# Side-chain changes in a nanobody modelled against a DUF3102 protein

A largely helical surface that mixes charged and nonpolar side chains poses a problem of balance: a binder must cover hydrophobic groups without stranding polar ones away from water or a partner. The target here was a DUF3102 domain-containing protein from Hyphomicrobiales, possibly a single domain of it, and the binder was a nanobody (VHH). All structures were computer models, and the outcomes drawn from them were predictions rather than measurements.

Target sequence: MQLAAESIIEVGRELIEQQASLGRGSFLAWIEAEFSMSQRTAYNFMAVHKKFGNKVATVASLPPTALYALAAPSTPDSIREELVAKMATSWQTASPRRPLSPLAAQSERYSE

Starting nanobody: QVQLVESGGGLVQAGGSLRLSCAASGSTFEPYTMGWYRQAPGKQREVVATSKSPSSTFYADSVKGRFTISRDNDKNTVDLQMNNLKPEDTADYYCRAYIFTSSGRLYSYWGQGTQVTVSS

Computed backbone of the complex, before any changes:
């Protein structure tokens, strides 16, 4: 079973590859028809793959919204690294800790 | 778990036709999007055609009008009829079954592939 982060990274890789193969118009038609995916969601997935494609284990426990924020082109690399470390420590749901408001929304896969 | 087995590949002359078949076992593939992808040597794997349902299909521009995907949910098969084949269609062809959930989780299975070679 793939975790949500792994699926996003894998789909992101495929989106990048098929965008190169299909050209823009066919690519947008394909993502809408076959994935029921908005252009924004597709670009979020692609960005996550670009930033975390070789770091799957490191980000595997992060919820999708955190992945999108950390992968955004506007997020500097140093800030991304700092936030990944803090978020992985602060929102790990396998052992409940101090409350963290927004990251707990995706914890259902790791909650107890 | 879905297992996919492709068949029907081979050597064909340009202008010829070939029918690829993919059989699924282990469970019904009706809820999955079924697709055919191909990979030529030295190139990345590319989508050829997909079928989300019997009436919902996608074709890459390079094969539109020449290839037809059809699925039979009763037999758990998806076929690719390839007409007017060109040397550029030479590749390993892979069957894929996938379902993409609203939570961003992908469940995906690939066949082992069948080789199609189109000689001029």
């Amino acid at each position: 079973m793939q975790l949500a982060a792994e699926s996003i990274i894998e789909v992101g890789r495929e989106l990048i590859e098929q965008q190169a193969s299909l050209g823009r118009g066919s690519f947008l038609a394909w993502i809408e028809a076959e994935f029921s995916m908005s252009q924004r969601t597709a670009y979020n997935f692609m960005a996550v793959h670009k930033k975390f494609g070789n770091k799957v284990a490191t980000v595997a426990s992060l919820p999708p919204t955190a992945l999108y924020a950390l992968a955004a082109p506007s997020t500097p690399d140093s800030i991304r690294e700092e936030l990944v470390a803090k978020m992985a420590t602060s929102w790990q749901t396998a052992s409940p800790r101090r409350p963290l408001s927004p990251l707990a929304a995706q914890s259902e896969r790791y909650s107890e | 778990q879905v297992q996919l087995v492709e068949s029907g590949g081979g050597l064909v002359q340009a202008g010829g036709s070939l029918r690829l078949s993919c059989a699924a076992s282990g469970s019904t593939f009706e809820p999955y999007t079924m697709g055919w992808y191909r990979q030529a040597p030295g190139k990345q794997r590319e989508v050829v055609a997909t079928s989300k349902s019997p009436s919902s299909t996608f074709y890459a521009d390079s094969v539109k009008g020449r290839f037809t995907i059809s699925r039979d949910n009763d037999k758990n098969t998806v076929d690719l009829q390839m007409n007017n084949l060109k040397p550029e269609d030479t590749a390993d062809y892979y069957c894929r079954a996938y379902i993409f959930t609203s939570s961003g989780r992908l469940y995906s299975y690939w066949g082992q592939g069948t080789q199609v070679t189109v000689s001029s």

Residues were numbered sequentially along each chain, without an antibody numbering scheme. Each step changed the current lead and was compared with it. The starting design, the initial lead, could not be placed reliably on the target.

## Step 1. F100->Y/S103->G

The changes F100->Y/S103->G in CDR3 left the prediction essentially unchanged. One added a hydroxyl to an aromatic ring and the other removed a small polar side chain. The binding position was uncertain both before and after, so little could be learned about either residue, and neither change was kept.

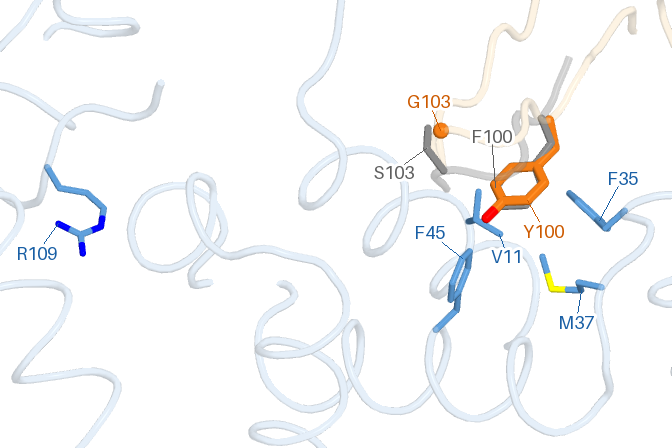
F100->Y/S103->G near target V11, F35, M37, F45 and R109, with old side chains in gray, new ones in orange and target residues in blue. Each close-up shows one of several predicted models, with close polar atoms joined by dashes; the text follows the consensus of the predictions, so the two can differ.

## Step 2. T50->N

T50->N in CDR2 had a neutral predicted effect. With an amide in place of the branched alcohol, the model still found no dependable orientation, leaving no contacts to interpret. The starting design remained the current lead.

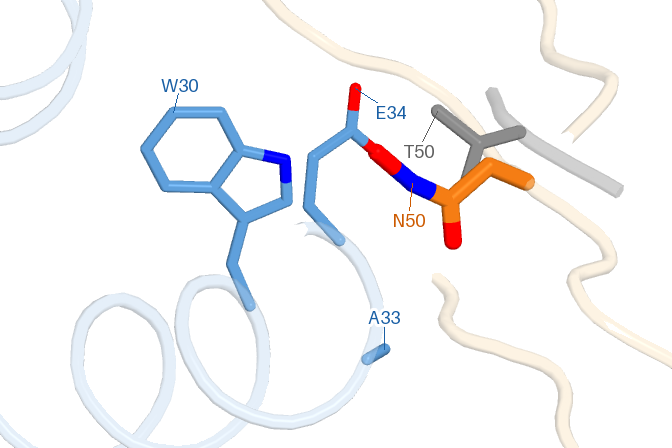
T50->N with target W30, A33 and E34.

## Step 3. G104->Q

G104->Q in CDR3 was superior by the score and became the current lead. Where the glycine design had lacked a defined pose, the glutamine lay against target F45 and hydrogen-bonded to target Y68. Its methylene groups can cover a ring while its amide meets a polar partner, a combination that probably helped anchor the loop.

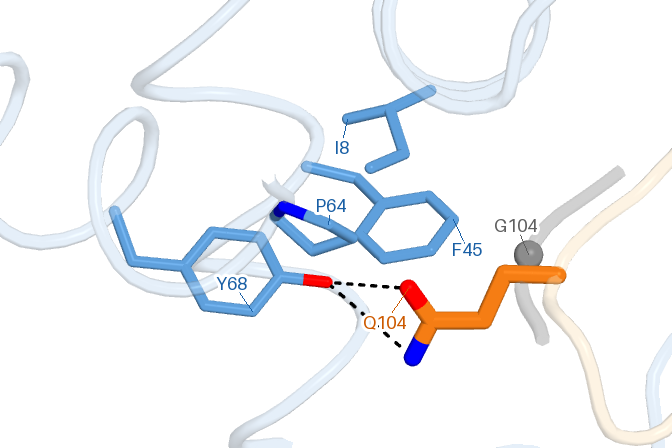
G104->Q with target I8, F45, P64 and Y68.

## Step 4. R96->K/F100->I

The predicted effect of R96->K/F100->I, both in CDR3, was strongly negative, and the pair was dropped. Binder R96 had formed salt bridges with target E14 and E34, while binder F100 had nestled among target V11, F35, M37 and F45. Afterward the complex could no longer be modelled with confidence. Lysine keeps the charge but offers fewer hydrogen-bond donors, and isoleucine is nonpolar but lacks a broad ring. Either loss, or both, could have been responsible.

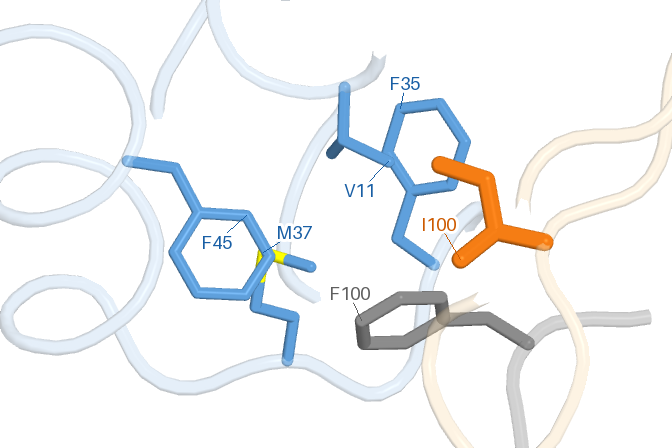
The F100->I change with target V11, F35, M37 and F45.

## Step 5. Y98->R

For Y98->R in CDR3 the predicted effect was positive, and the change was carried forward. The tyrosine had rested on target E34 and hydrogen-bonded to its backbone. The arginine formed salt bridges with target E14 and E34 and leaned on E34 and F35, plausibly a better match for this acidic patch.

The pose also shifted. Binder F100 and Q104 reached the target's N-terminal residues, while binder Y37 and R96 lost their polar links to target E34, and F100 left target M37. The gain therefore could not be assigned to the new charge alone.

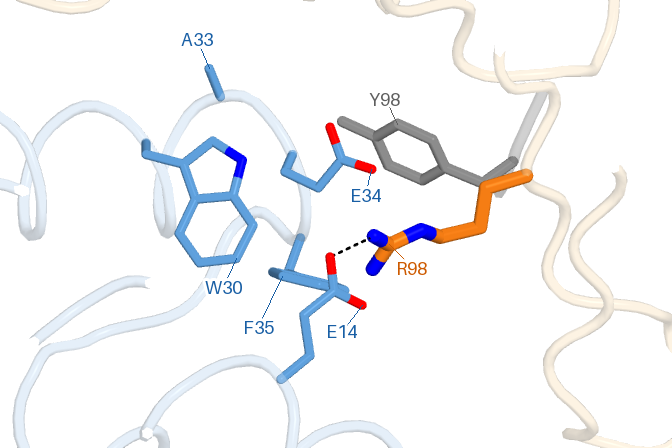
Y98->R with target E14, W30, A33, E34 and F35.

## Step 6. R98->A/R105->Y

The CDR3 pair R98->A/R105->Y was superior by the score and became the current lead. Alanine gave up the salt bridges of binder R98 and only grazed target E34 and F35. At binder position 105, a salt bridge to target E6 gave way to a tyrosine that lay across target A4, S7 and the R97–P99 loop segment, hydrogen-bonding to the backbone of target R97 and R98.

The binder moved again, bringing its T33 onto target E34 and its Y37 into a hydrogen bond with target W30. A neutral ring may have suited the arginine-bearing loop better than another positive charge, but neither change was isolated. The arginine at binder position 98 was evidently dispensable in this combination.

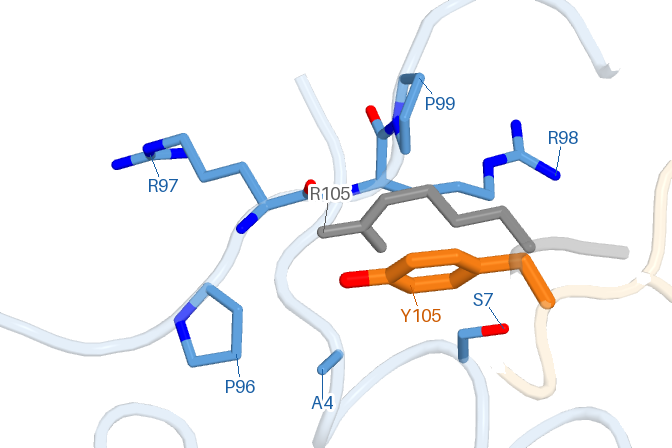
R105->Y with target A4, S7 and P96–P99, the old binder being superimposed on the new pose.

## Step 7. S103->N

S103->N in CDR3 made no appreciable difference to the prediction and was not adopted. Neither residue held a persistent contact with the target, consistent with a position where small polar side chains are interchangeable.

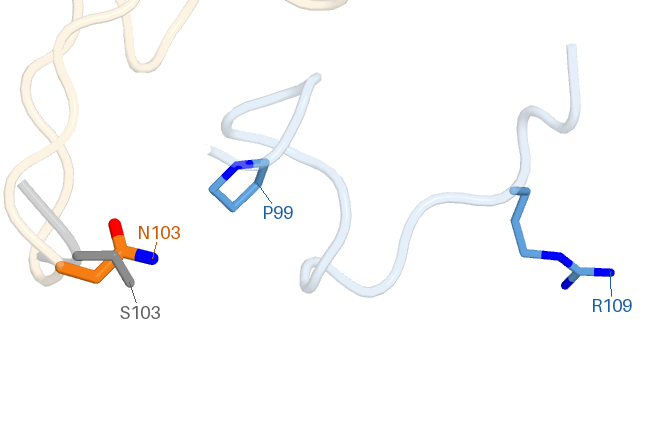
S103->N with target P99 and R109.

## Step 8. E30->R/S53->D

With E30->R/S53->D, in CDR1 and CDR2 respectively, the design stayed about level with the current lead, which was retained. A charge was reversed and another introduced, but neither position engaged the target steadily before or after, which probably explained the indifference.

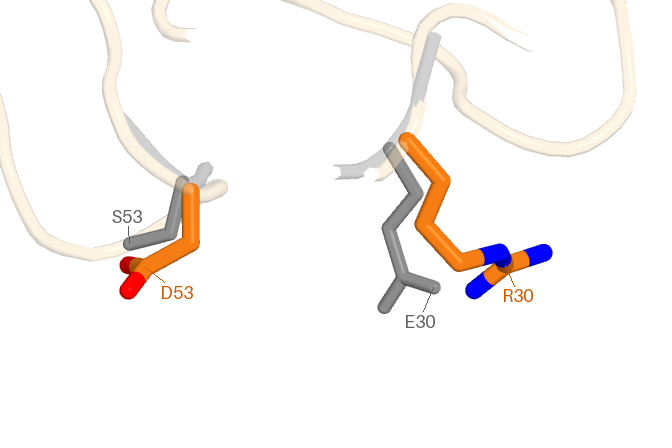
E30->R/S53->D, with no target residue near enough to be drawn.

## Step 9. T33->W

T33->W in CDR1 was far inferior by the score and was discarded. The threonine had sat against target E34 and hydrogen-bonded to its backbone, whereas the tryptophan design had no trustworthy pose. The indole was probably too bulky for so close an approach, and it also removed the bonding hydroxyl.

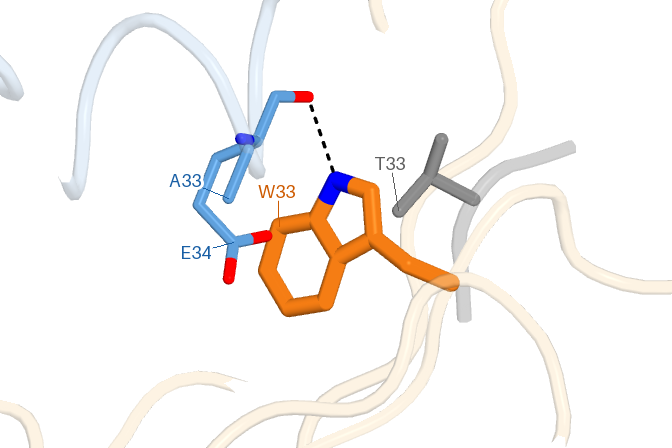
T33->W with target A33 and E34.

## Step 10. T101->M

The predicted effect of T101->M in CDR3 was negative, so threonine stayed. It had touched target P102, but the longer methionine found no stable partner. Binder I99 also left that proline, and binder Y105 lost contacts with target R97 and R98. New contacts from binder F58 to target S26 and from the backbone of binder Q104 to target S7 apparently did not compensate. Methionine may have fitted the loop poorly, although the contacts did not establish the cause.

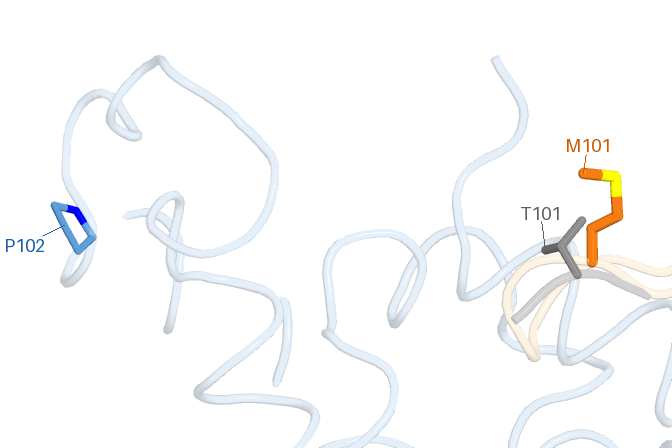
T101->M with target P102.

## Step 11. F100->N

F100->N in CDR3 had a strongly negative predicted effect and was rejected. The phenyl ring had been surrounded by target F35, M37, T41 and F45, while asparagine offered only a hydrogen bond to the F35 backbone. The pose shifted, and binder T33, I99 and Y105 lost contacts. A small polar amide apparently could not replace the burial of a ring in this mostly hydrophobic cluster.

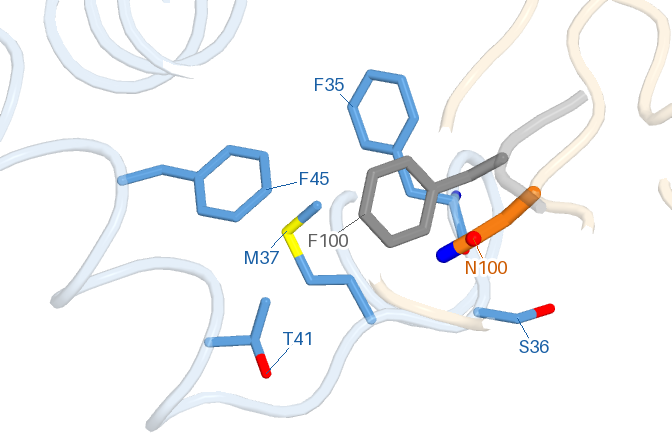
F100->N with target F35, S36, M37, T41 and F45.

## Step 12. S56->R

The prediction was largely indifferent to S56->R in CDR2, and the current lead stood. Serine had made no lasting contact, and arginine merely brushed target E32 and S36 without forming a salt bridge. Hydrogen bonds from binder K52 to target S36 and from binder Y105 to target R97 disappeared at no evident net cost.

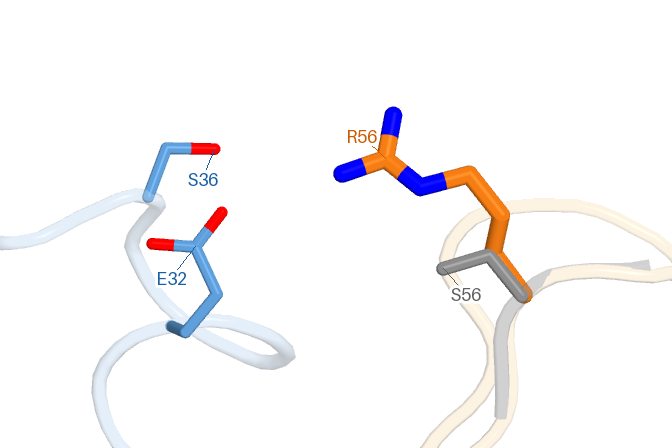
S56->R with target E32 and S36.

## Step 13. Y107->T

Y107->T in CDR3 was roughly equivalent by the score and was not taken forward. The tyrosine had run along target R98–P102, hydrogen-bonding to the backbone of P99 and S101, and threonine kept none of this. Binder Q104 and Y105 gained contacts with the target's N-terminal helix, which may have compensated, though other contacts were lost too. An extensively engaged residue was thus not necessarily essential.

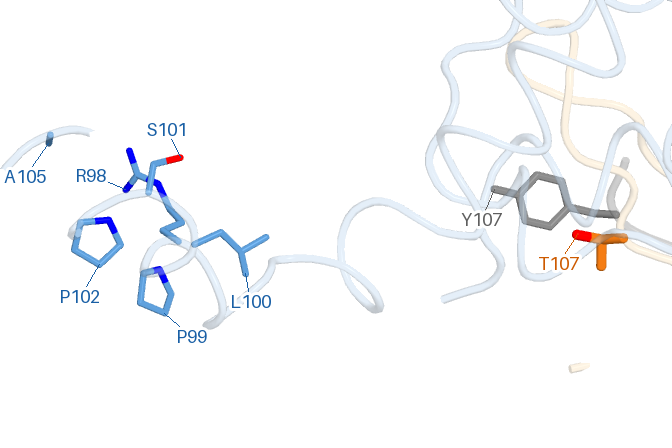
Y107->T with target R98–P102 and A105.

## Step 14. F58->V

F58->V in CDR2 proved much inferior by the score, and phenylalanine was kept. The ring had spanned target L22, A29 and W30, but valine reached only A29 and W30. Binder I99 and Y105 also lost contacts with the target's proline-rich loop. Since both side chains are nonpolar, this patch appeared to need size and reach as well as hydrophobicity.

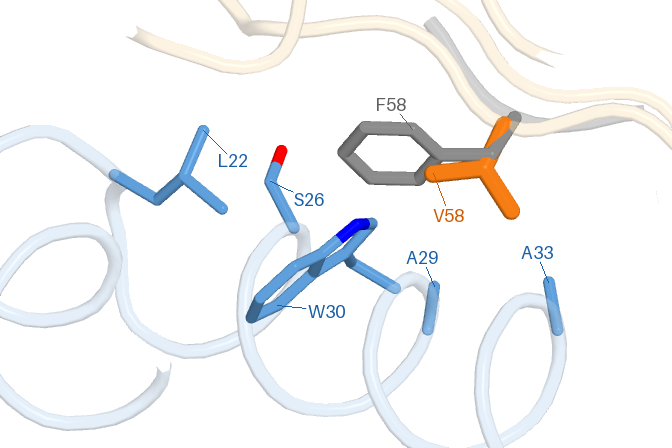
F58->V with target L22, S26, A29, W30 and A33.

## Step 15. L106->N

For L106->N in CDR3 the predicted effect was sharply negative, and the change was set aside. Leucine had fitted against target V11 and F35, with its backbone hydrogen-bonded to target R98. Asparagine only skimmed target S7 and V11, the pose moved, and binder I99, F100 and Y105 lost contacts. The side chains are similar in size, so polarity was the likely problem.

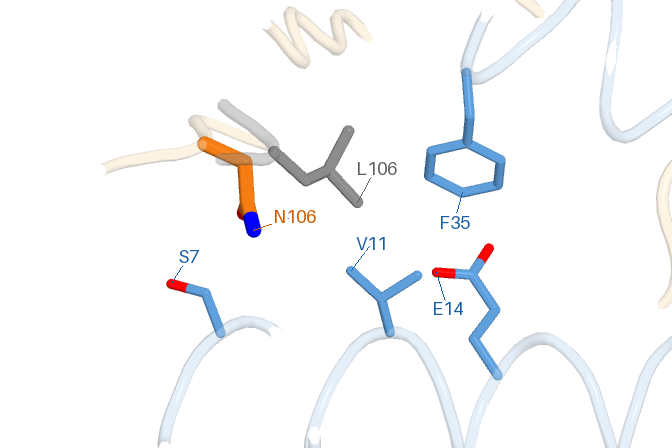
L106->N with target S7, V11, E14 and F35.

## Step 16. T50->V/T101->N

T50->V/T101->N, in CDR2 and CDR3 respectively, had a negligible predicted effect and was not retained. Valine preserved the threonine's contact with target E34 and added A33, while asparagine lost the contact with target P102. Elsewhere, binder K52, F58 and F100 gained packing contacts, but F100 left target T41 and binder T33 and Y105 lost hydrogen bonds. The changes may each have been neutral or may have cancelled out.

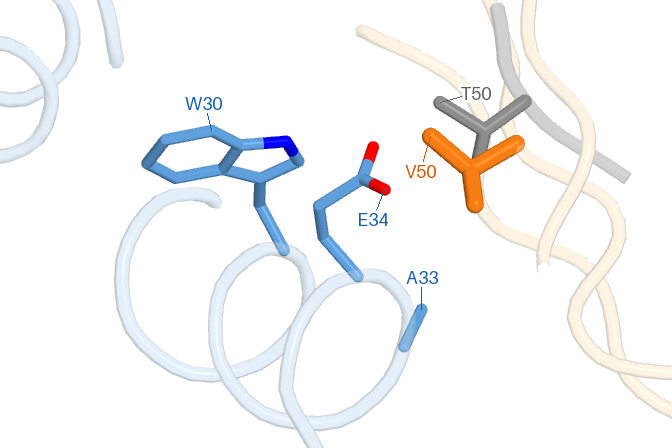
The T50->V change with target W30, A33 and E34.

## The best design and what the predictions favored

The best design came from step 6 and differed from the start by Y98->A/G104->Q/R105->Y. It was far superior to the start by the score, although its interface was modelled with only moderate confidence.

Final nanobody: QVQLVESGGGLVQAGGSLRLSCAASGSTFEPYTMGWYRQAPGKQREVVATSKSPSSTFYADSVKGRFTISRDNDKNTVDLQMNNLKPEDTADYYCRAAIFTSSQYLYSYWGQGTQVTVSS

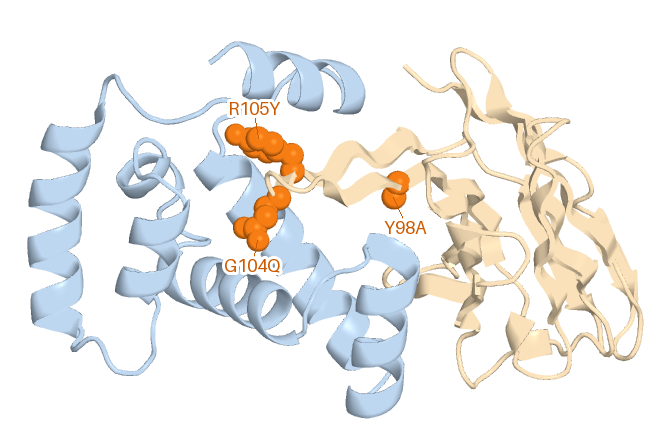
The whole final complex, with the target in pale blue, the binder in pale orange and side chains that differ from the start as orange spheres.

The predictions favored substantial nonpolar side chains at three binder positions: F58 over target L22, A29 and W30, F100 among target F35, M37, T41 and F45, and L106 against target V11 and F35. They also favored glutamine at binder position 104, beside target F45 and Y68, and a compact threonine at binder position 33, against target E34.

Binder R96 paired with target E14 and E34, and binder Y105 bridged the target's N-terminal helix and proline-rich loop, but neither was changed alone. Framework contacts, including those of binder Y37 and V47, went untested. Binder positions 30, 50, 53, 56, 103 and 107 tolerated the changes tried, without net gain.

The predictions argued against shrinking binder F58, putting a polar amide at 100 or 106, introducing tryptophan at 33 or methionine at 101, and combining lysine at 96 with isoleucine at 100.